# A helical minibinder against Calfumirin-1

The target is Calfumirin-1 from Dictyostelium, and the sequence used here may represent one domain of the protein.

Target sequence: MASTQNIVEEVQKMLDTYDTNKDGEITKAEAVEYFKGKKAFNPERSAIYLFQVYDKDNDGKITIKELAGDIDFDKALKEYKEKQAKSKQQEAEVEEDIEAFILRHNKDDNTDITKDELIQGFKETGAKDPEKSANFILTEMDTNKDGTITVKELRVYYQKVQKLLNPDQ

Starting design: MSEETIEALRFIRDLYRAILMKQGLKEAKEFLKKIMKNVTDPRAAFIIYGFLAKGEYLELKRLEEDDDDQ

The 70-residue binder meets a mostly helical site, chiefly through its own third helix. There, binder F46 and Y49 lie among nonpolar target side chains that include F101 and F122, while binder K54 and E56 form salt bridges nearby. Helix 1 reaches the target stretch from L164 to P167, and helix 2 rests against T125 to A127.

All structures and binding changes described here are computed predictions, not laboratory observations. Each step makes one or more swaps in the best design so far and is compared with it.

## Step 1: G50F

Binder G50, in helix 3, only grazes target Y158. The predicted effect of G50F on binding is unfavorable, and glycine stays. The new ring reaches target I98, F101, L154 and Y158, but binder Y49 loses touch with F122. Although the surroundings suit a hydrophobic group, one this large may shift the helix from its seat.

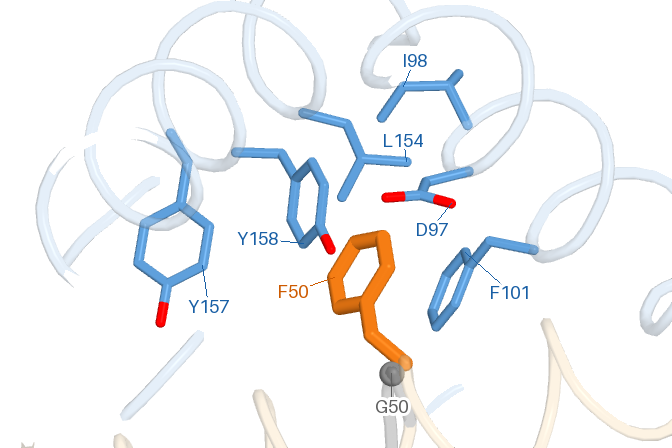
G50F beside target I98, F101, L154 and Y158, with the old side chain in gray, the new one in orange and target residues in blue. These views use one predicted model apiece and draw its polar contacts as dashes; the description keeps to bonds found in a majority of the models.

## Step 2: R10W/Y49K

Binder R10, in helix 1, hydrogen-bonds to the backbone of target L164 and L165 and leans on L165 and P167. Y49, in helix 3, contacts target F101, R104, G121, F122 and T125 and hydrogen-bonds to H105. In the modelled complex, R10W/Y49K is an affinity-reducing change, and both swaps are dropped.

W10 loses the backbone bond to L165. K49 still bonds to H105 but leaves F101 and R104. A charge among nonpolar groups is plausibly costly, though this step cannot separate the two swaps.

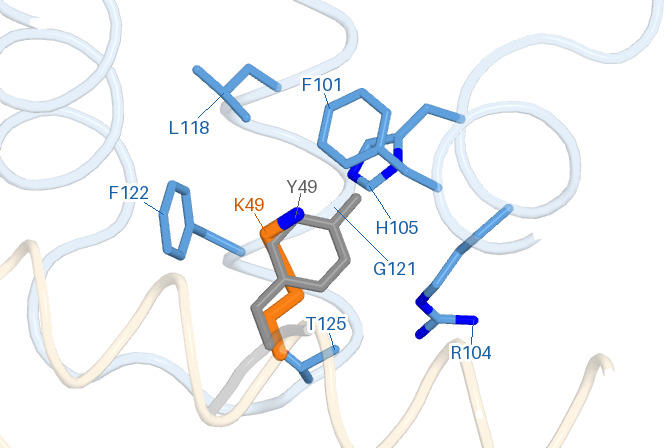
Y49K among target F101, R104, H105, F122 and T125.

## Step 3: P42A/E56D

In helix 3, binder P42 rests against target S133 and F136, and E56 forms a salt bridge with target R104. Predicted engagement of the target wanes with P42A/E56D, so neither swap is kept. Both new residues retain the old partners, although binder R10 loses its backbone bond to L165. The local contacts do not explain the result.

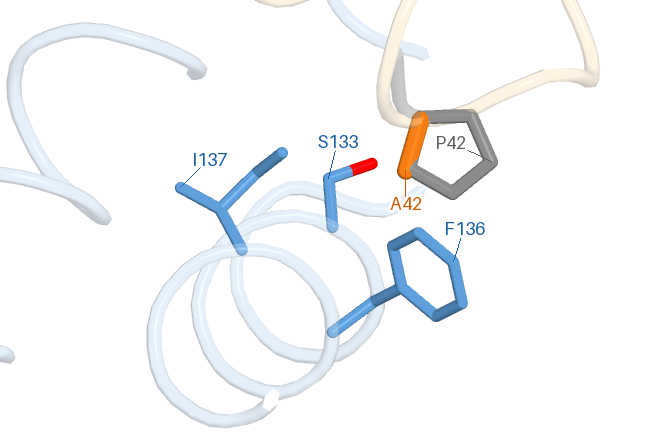
P42A next to target S133, F136 and I137.

## Step 4: Y57N

Binder Y57, in helix 3, lies across target E96, E99 and A100. The computed effect of Y57N on binding is unfavorable, and tyrosine remains. Of those partners, asparagine reaches only A100. A short polar side chain probably cannot replace the broad surface that the ring lays over the target helix.

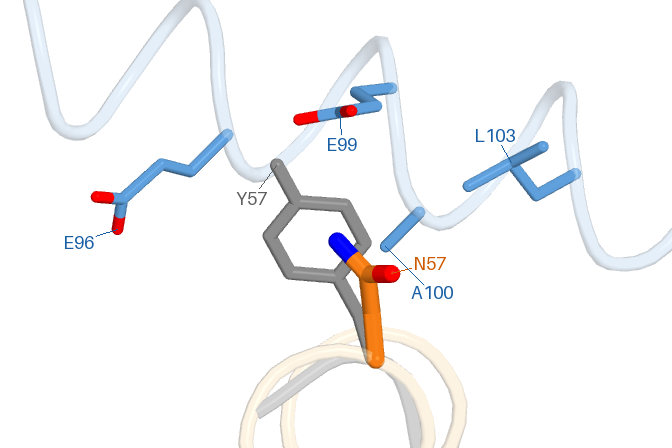
Y57N facing target E96, E99, A100 and L103.

## Step 5: A53E

Binder A53, also in helix 3, makes only glancing contact with target A100 and R104. A53E is predicted to reduce affinity and is set aside. The glutamate presses against F101 and R104 without forming a salt bridge. It likely pays for shedding water beside an aromatic ring and gains little in return.

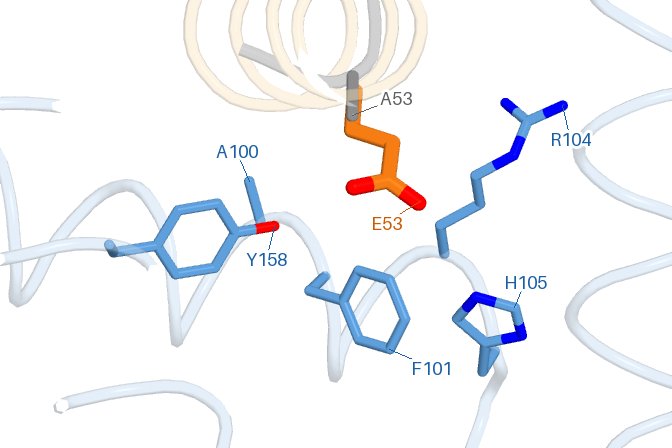
A53E near target A100, F101 and R104.

## Step 6: R10M

This swap replaces only R10, the helix 1 arginine that bonds to the backbone of target L164 and L165. Modelled engagement weakens with R10M, so arginine stays. Methionine still touches L165 and P167, but its side chain cannot donate hydrogen bonds. Polar contact with the target backbone therefore seems to matter beyond simple packing.

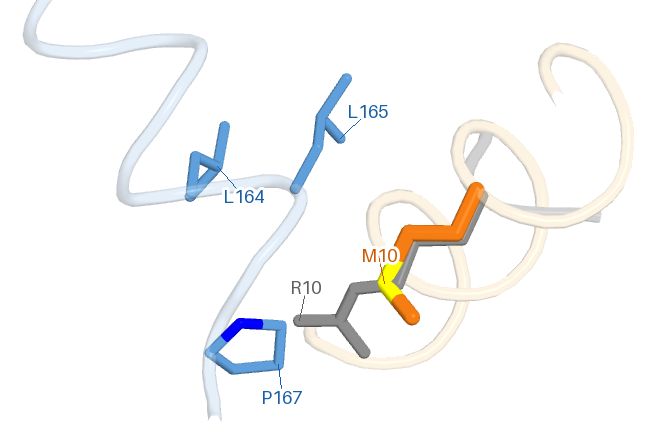
R10M alongside target L164, L165 and P167.

## Step 7: R43M

Binder R43, early in helix 3, lies against target F136 and E140. The predicted effect of R43M on binding is unfavorable, and the swap is discarded. Methionine trades those partners for Y157, while binder P42 loses S133 and binder F46 loses L118. A long, positively charged side chain may better suit this spot, where an aromatic ring adjoins an acid.

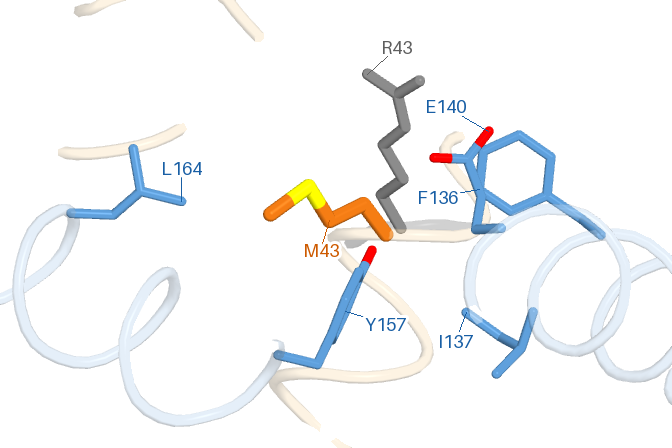
R43M with target F136, E140 and Y157.

## Step 8: Y57M

Here methionine replaces the binder tyrosine that covers target E96, E99 and A100. In the modelled complex, Y57M lowers affinity and is not retained. Methionine keeps these partners and adds L103, and binder K61 gains a salt bridge with E99, though Y49 loses F122. The contacts give no clear explanation, but a flat, rigid ring may fit better than a flexible chain.

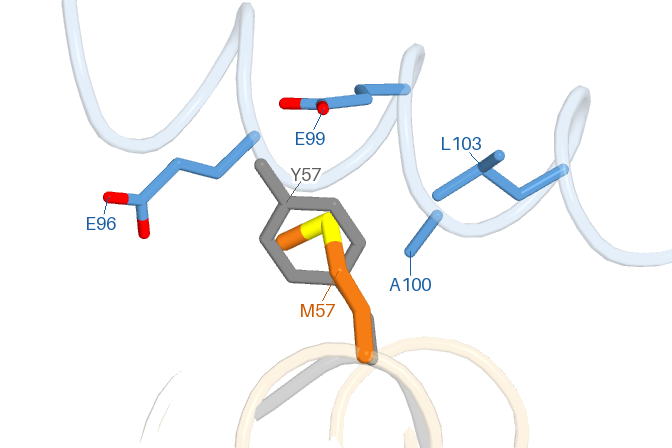
Y57M against target E96, E99, A100 and L103.

## Step 9: L52M

Binder L52, in helix 3, touches target T125. Predicted engagement intensifies with L52M, and this variant becomes the best design so far. Methionine keeps the T125 contact, and binder E56 now nestles against its salt-bridge partner, R104. The visible change is modest, but an unbranched side chain may let this edge of the interface settle more closely.

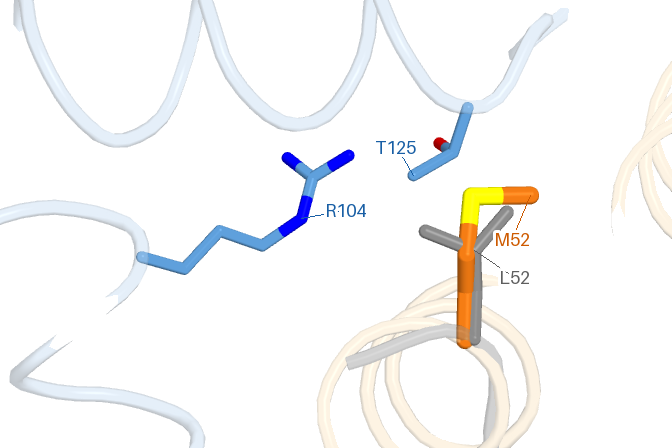
L52M near target R104 and T125.

## Step 10: Y57N

With M52 in place, binder Y57 contacts target E96, E99, A100 and L103 and hydrogen-bonds to E99. The computed effect of Y57N on this background is strongly unfavorable, so tyrosine is kept. Asparagine again reaches only A100. The penalty probably exceeds that in step 4 because the tyrosine now has more interactions to lose.

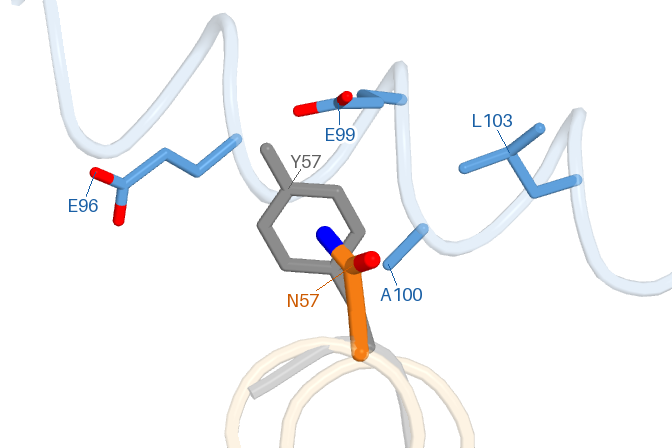
Y57N in the M52 design, with target E96, E99, A100 and L103.

## Step 11: R43K

In the best design so far, binder R43 rests on target F136. R43K is predicted to be roughly affinity-neutral and is not adopted. Lysine holds the same contact, with some reshuffling around binder Y49 and M52. Taken with R43M, this suggests that the position favors a long basic side chain without requiring arginine itself.

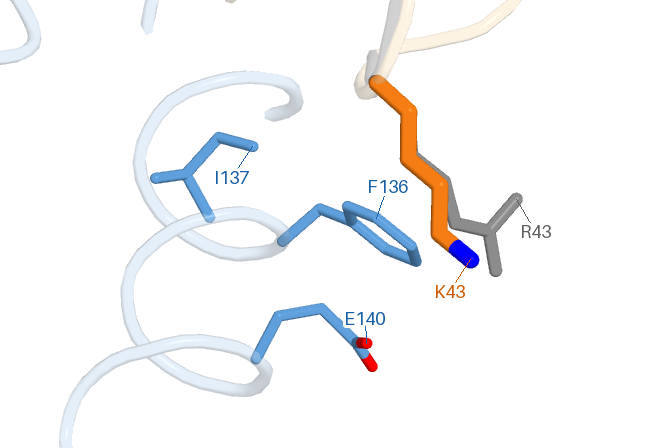
R43K beside target F136, I137 and E140.

## Step 12: Y49L

Binder Y49 now sits among target F101, H105, L118, G121, F122 and T125, with a hydrogen bond to H105. Modelled engagement strengthens with Y49L, and the swap is carried forward.

Leucine gives up that bond and the L118 contact but keeps the other neighbors. Meanwhile, binder K33 meets T125, A45 meets F122 and M52 meets R104. A compact hydrophobic side chain appears to fill this pocket while letting surrounding residues close in, outweighing the lost hydrogen bond.

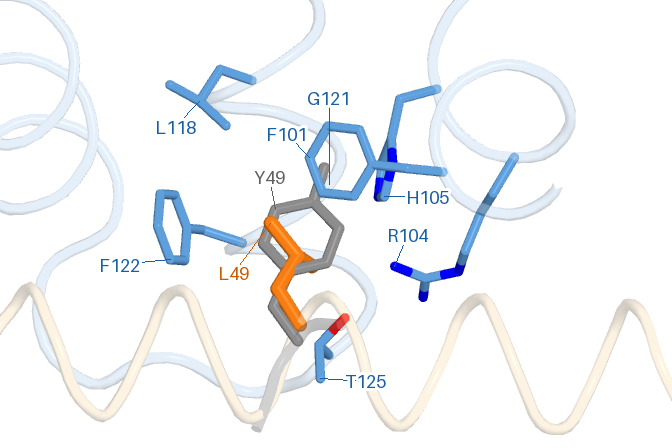
Y49L amid target F101, H105, G121, F122 and T125.

## Step 13: R10E/I47Y

Binder R10 bonds to the backbone of target L164 and touches L165 and P167, while I47, in helix 3, contacts target V161. The predicted effect of R10E/I47Y on binding is unfavorable, and the pair is dropped.

Y47 still meets V161, but E10 keeps only L165. Binder R13 also loses its hydrogen bonds to L165 and N166, and F51 leaves L165. Glutamate cannot donate to backbone carbonyls, which fits the R10M result, although the bulkier Y47 may contribute too.

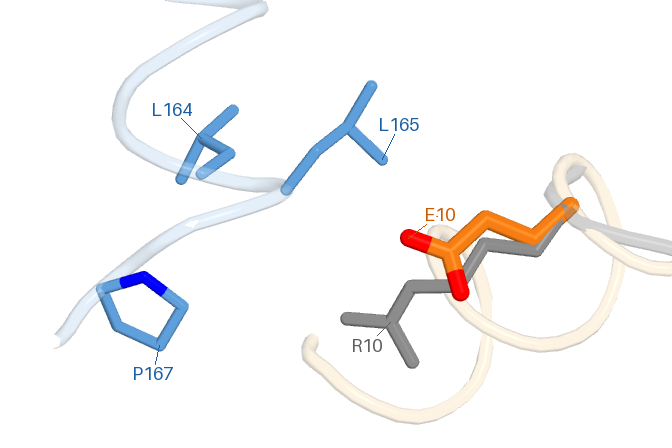
R10E by target L164, L165 and P167.

## Step 14: K33R

Binder K33, in helix 2, touches target T125. In the modelled complex, K33R leaves affinity about the same, so lysine stays. Arginine keeps T125 and adds a hydrogen bond to the backbone of E124. At the rim of the interface, that bond may be worth little more than the bonds to water it replaces.

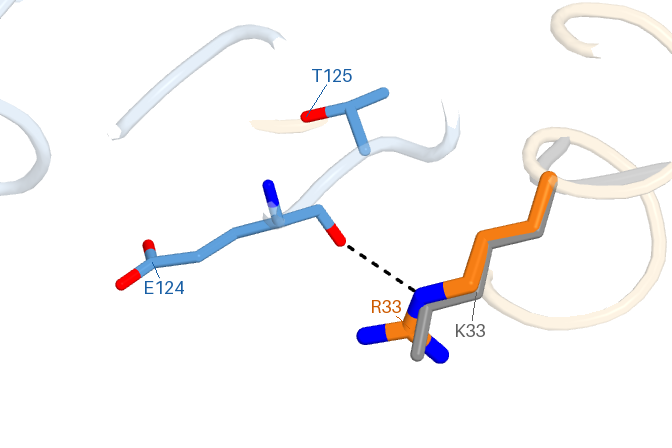
K33R next to target E124 and T125.

## Step 15: L49A

Binder L49 occupies the pocket lined by target F101, H105, G121, F122 and T125. Predicted engagement wanes with L49A, and leucine is retained. Alanine reaches only T125, and the contacts of binder K33 with T125 and M52 with R104 disappear. The pocket seems to need filling: leucine suits it better than tyrosine, but a methyl group is too small.

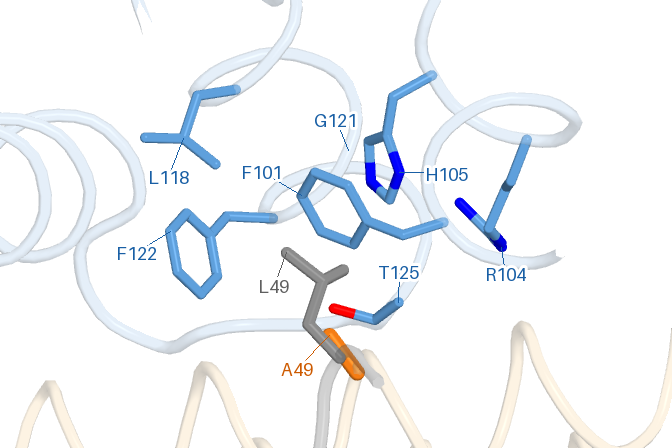
L49A in the pocket of target F101, H105, F122 and T125.

## Step 16: F11R/F46M

Binder F11, in helix 1, has no persistent contact with the target. F46, in helix 3, sits among target F101, L118, F122, I137, M141 and Y157. The computed effect of F11R/F46M on binding is favorable, and both swaps are kept.

R11 likewise makes no lasting target contact. M46 retains F101, F122, I137 and Y157 but loses L118 and M141, and binder I47 leaves V161. The contacts do not account for the gain. Methionine may adapt more easily to the pocket, or arginine may act through the binder's own fold, and neither swap is tested alone.

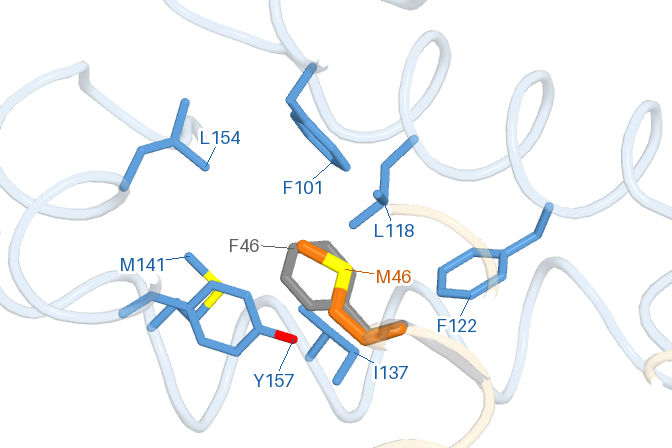
F46M among target F101, F122, I137 and Y157.

## The final design

The best design overall carries F11R/F46M/Y49L/L52M. It is predicted to bind far better than the starting design, and its interface is modelled with confidence.

Final sequence: MSEETIEALRRIRDLYRAILMKQGLKEAKEFLKKIMKNVTDPRAAMIILGFMAKGEYLELKRLEEDDDDQ

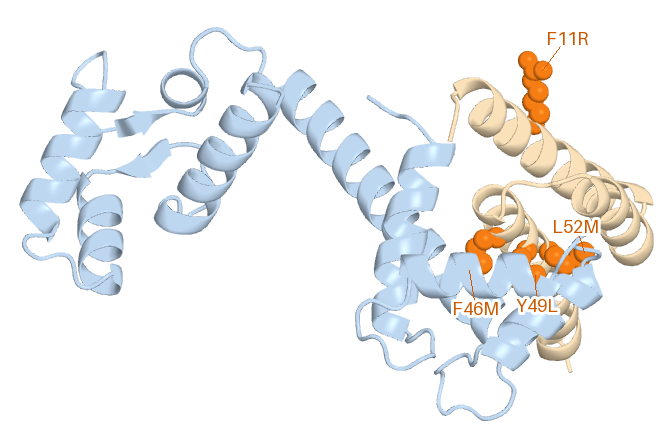
The final complex, with the target in pale blue, the binder in pale orange and the side chains that differ from the start as orange spheres.

## What this target wants from a binder

The predictions favor a helix that places medium-sized hydrophobic side chains against target F101 and F122. Leucine fares best among the residues tried at binder position 49, and methionine is preferred to leucine at 52. Methionine also fits at 46, though its benefit is seen only together with R11.

Around this core, the predictions favor tyrosine at binder position 57, covering target E96 to A100, and arginine at 10, bonding to the target backbone at L164. Either arginine or lysine serves at 33 and 43. The final model also retains the hydrogen bonds of binder R13 and the salt bridges of binder K54 with target E96 and D97 and of binder E56 with target R104.

The changes to avoid, on these predictions, are a bulky ring at 50, an acid at 53, alanine at 49, methionine at 10 or 43, and asparagine or methionine at 57. Added contacts alone are a poor guide here, and the modelled interface appears to reward side chains that fit without disturbing their neighbors.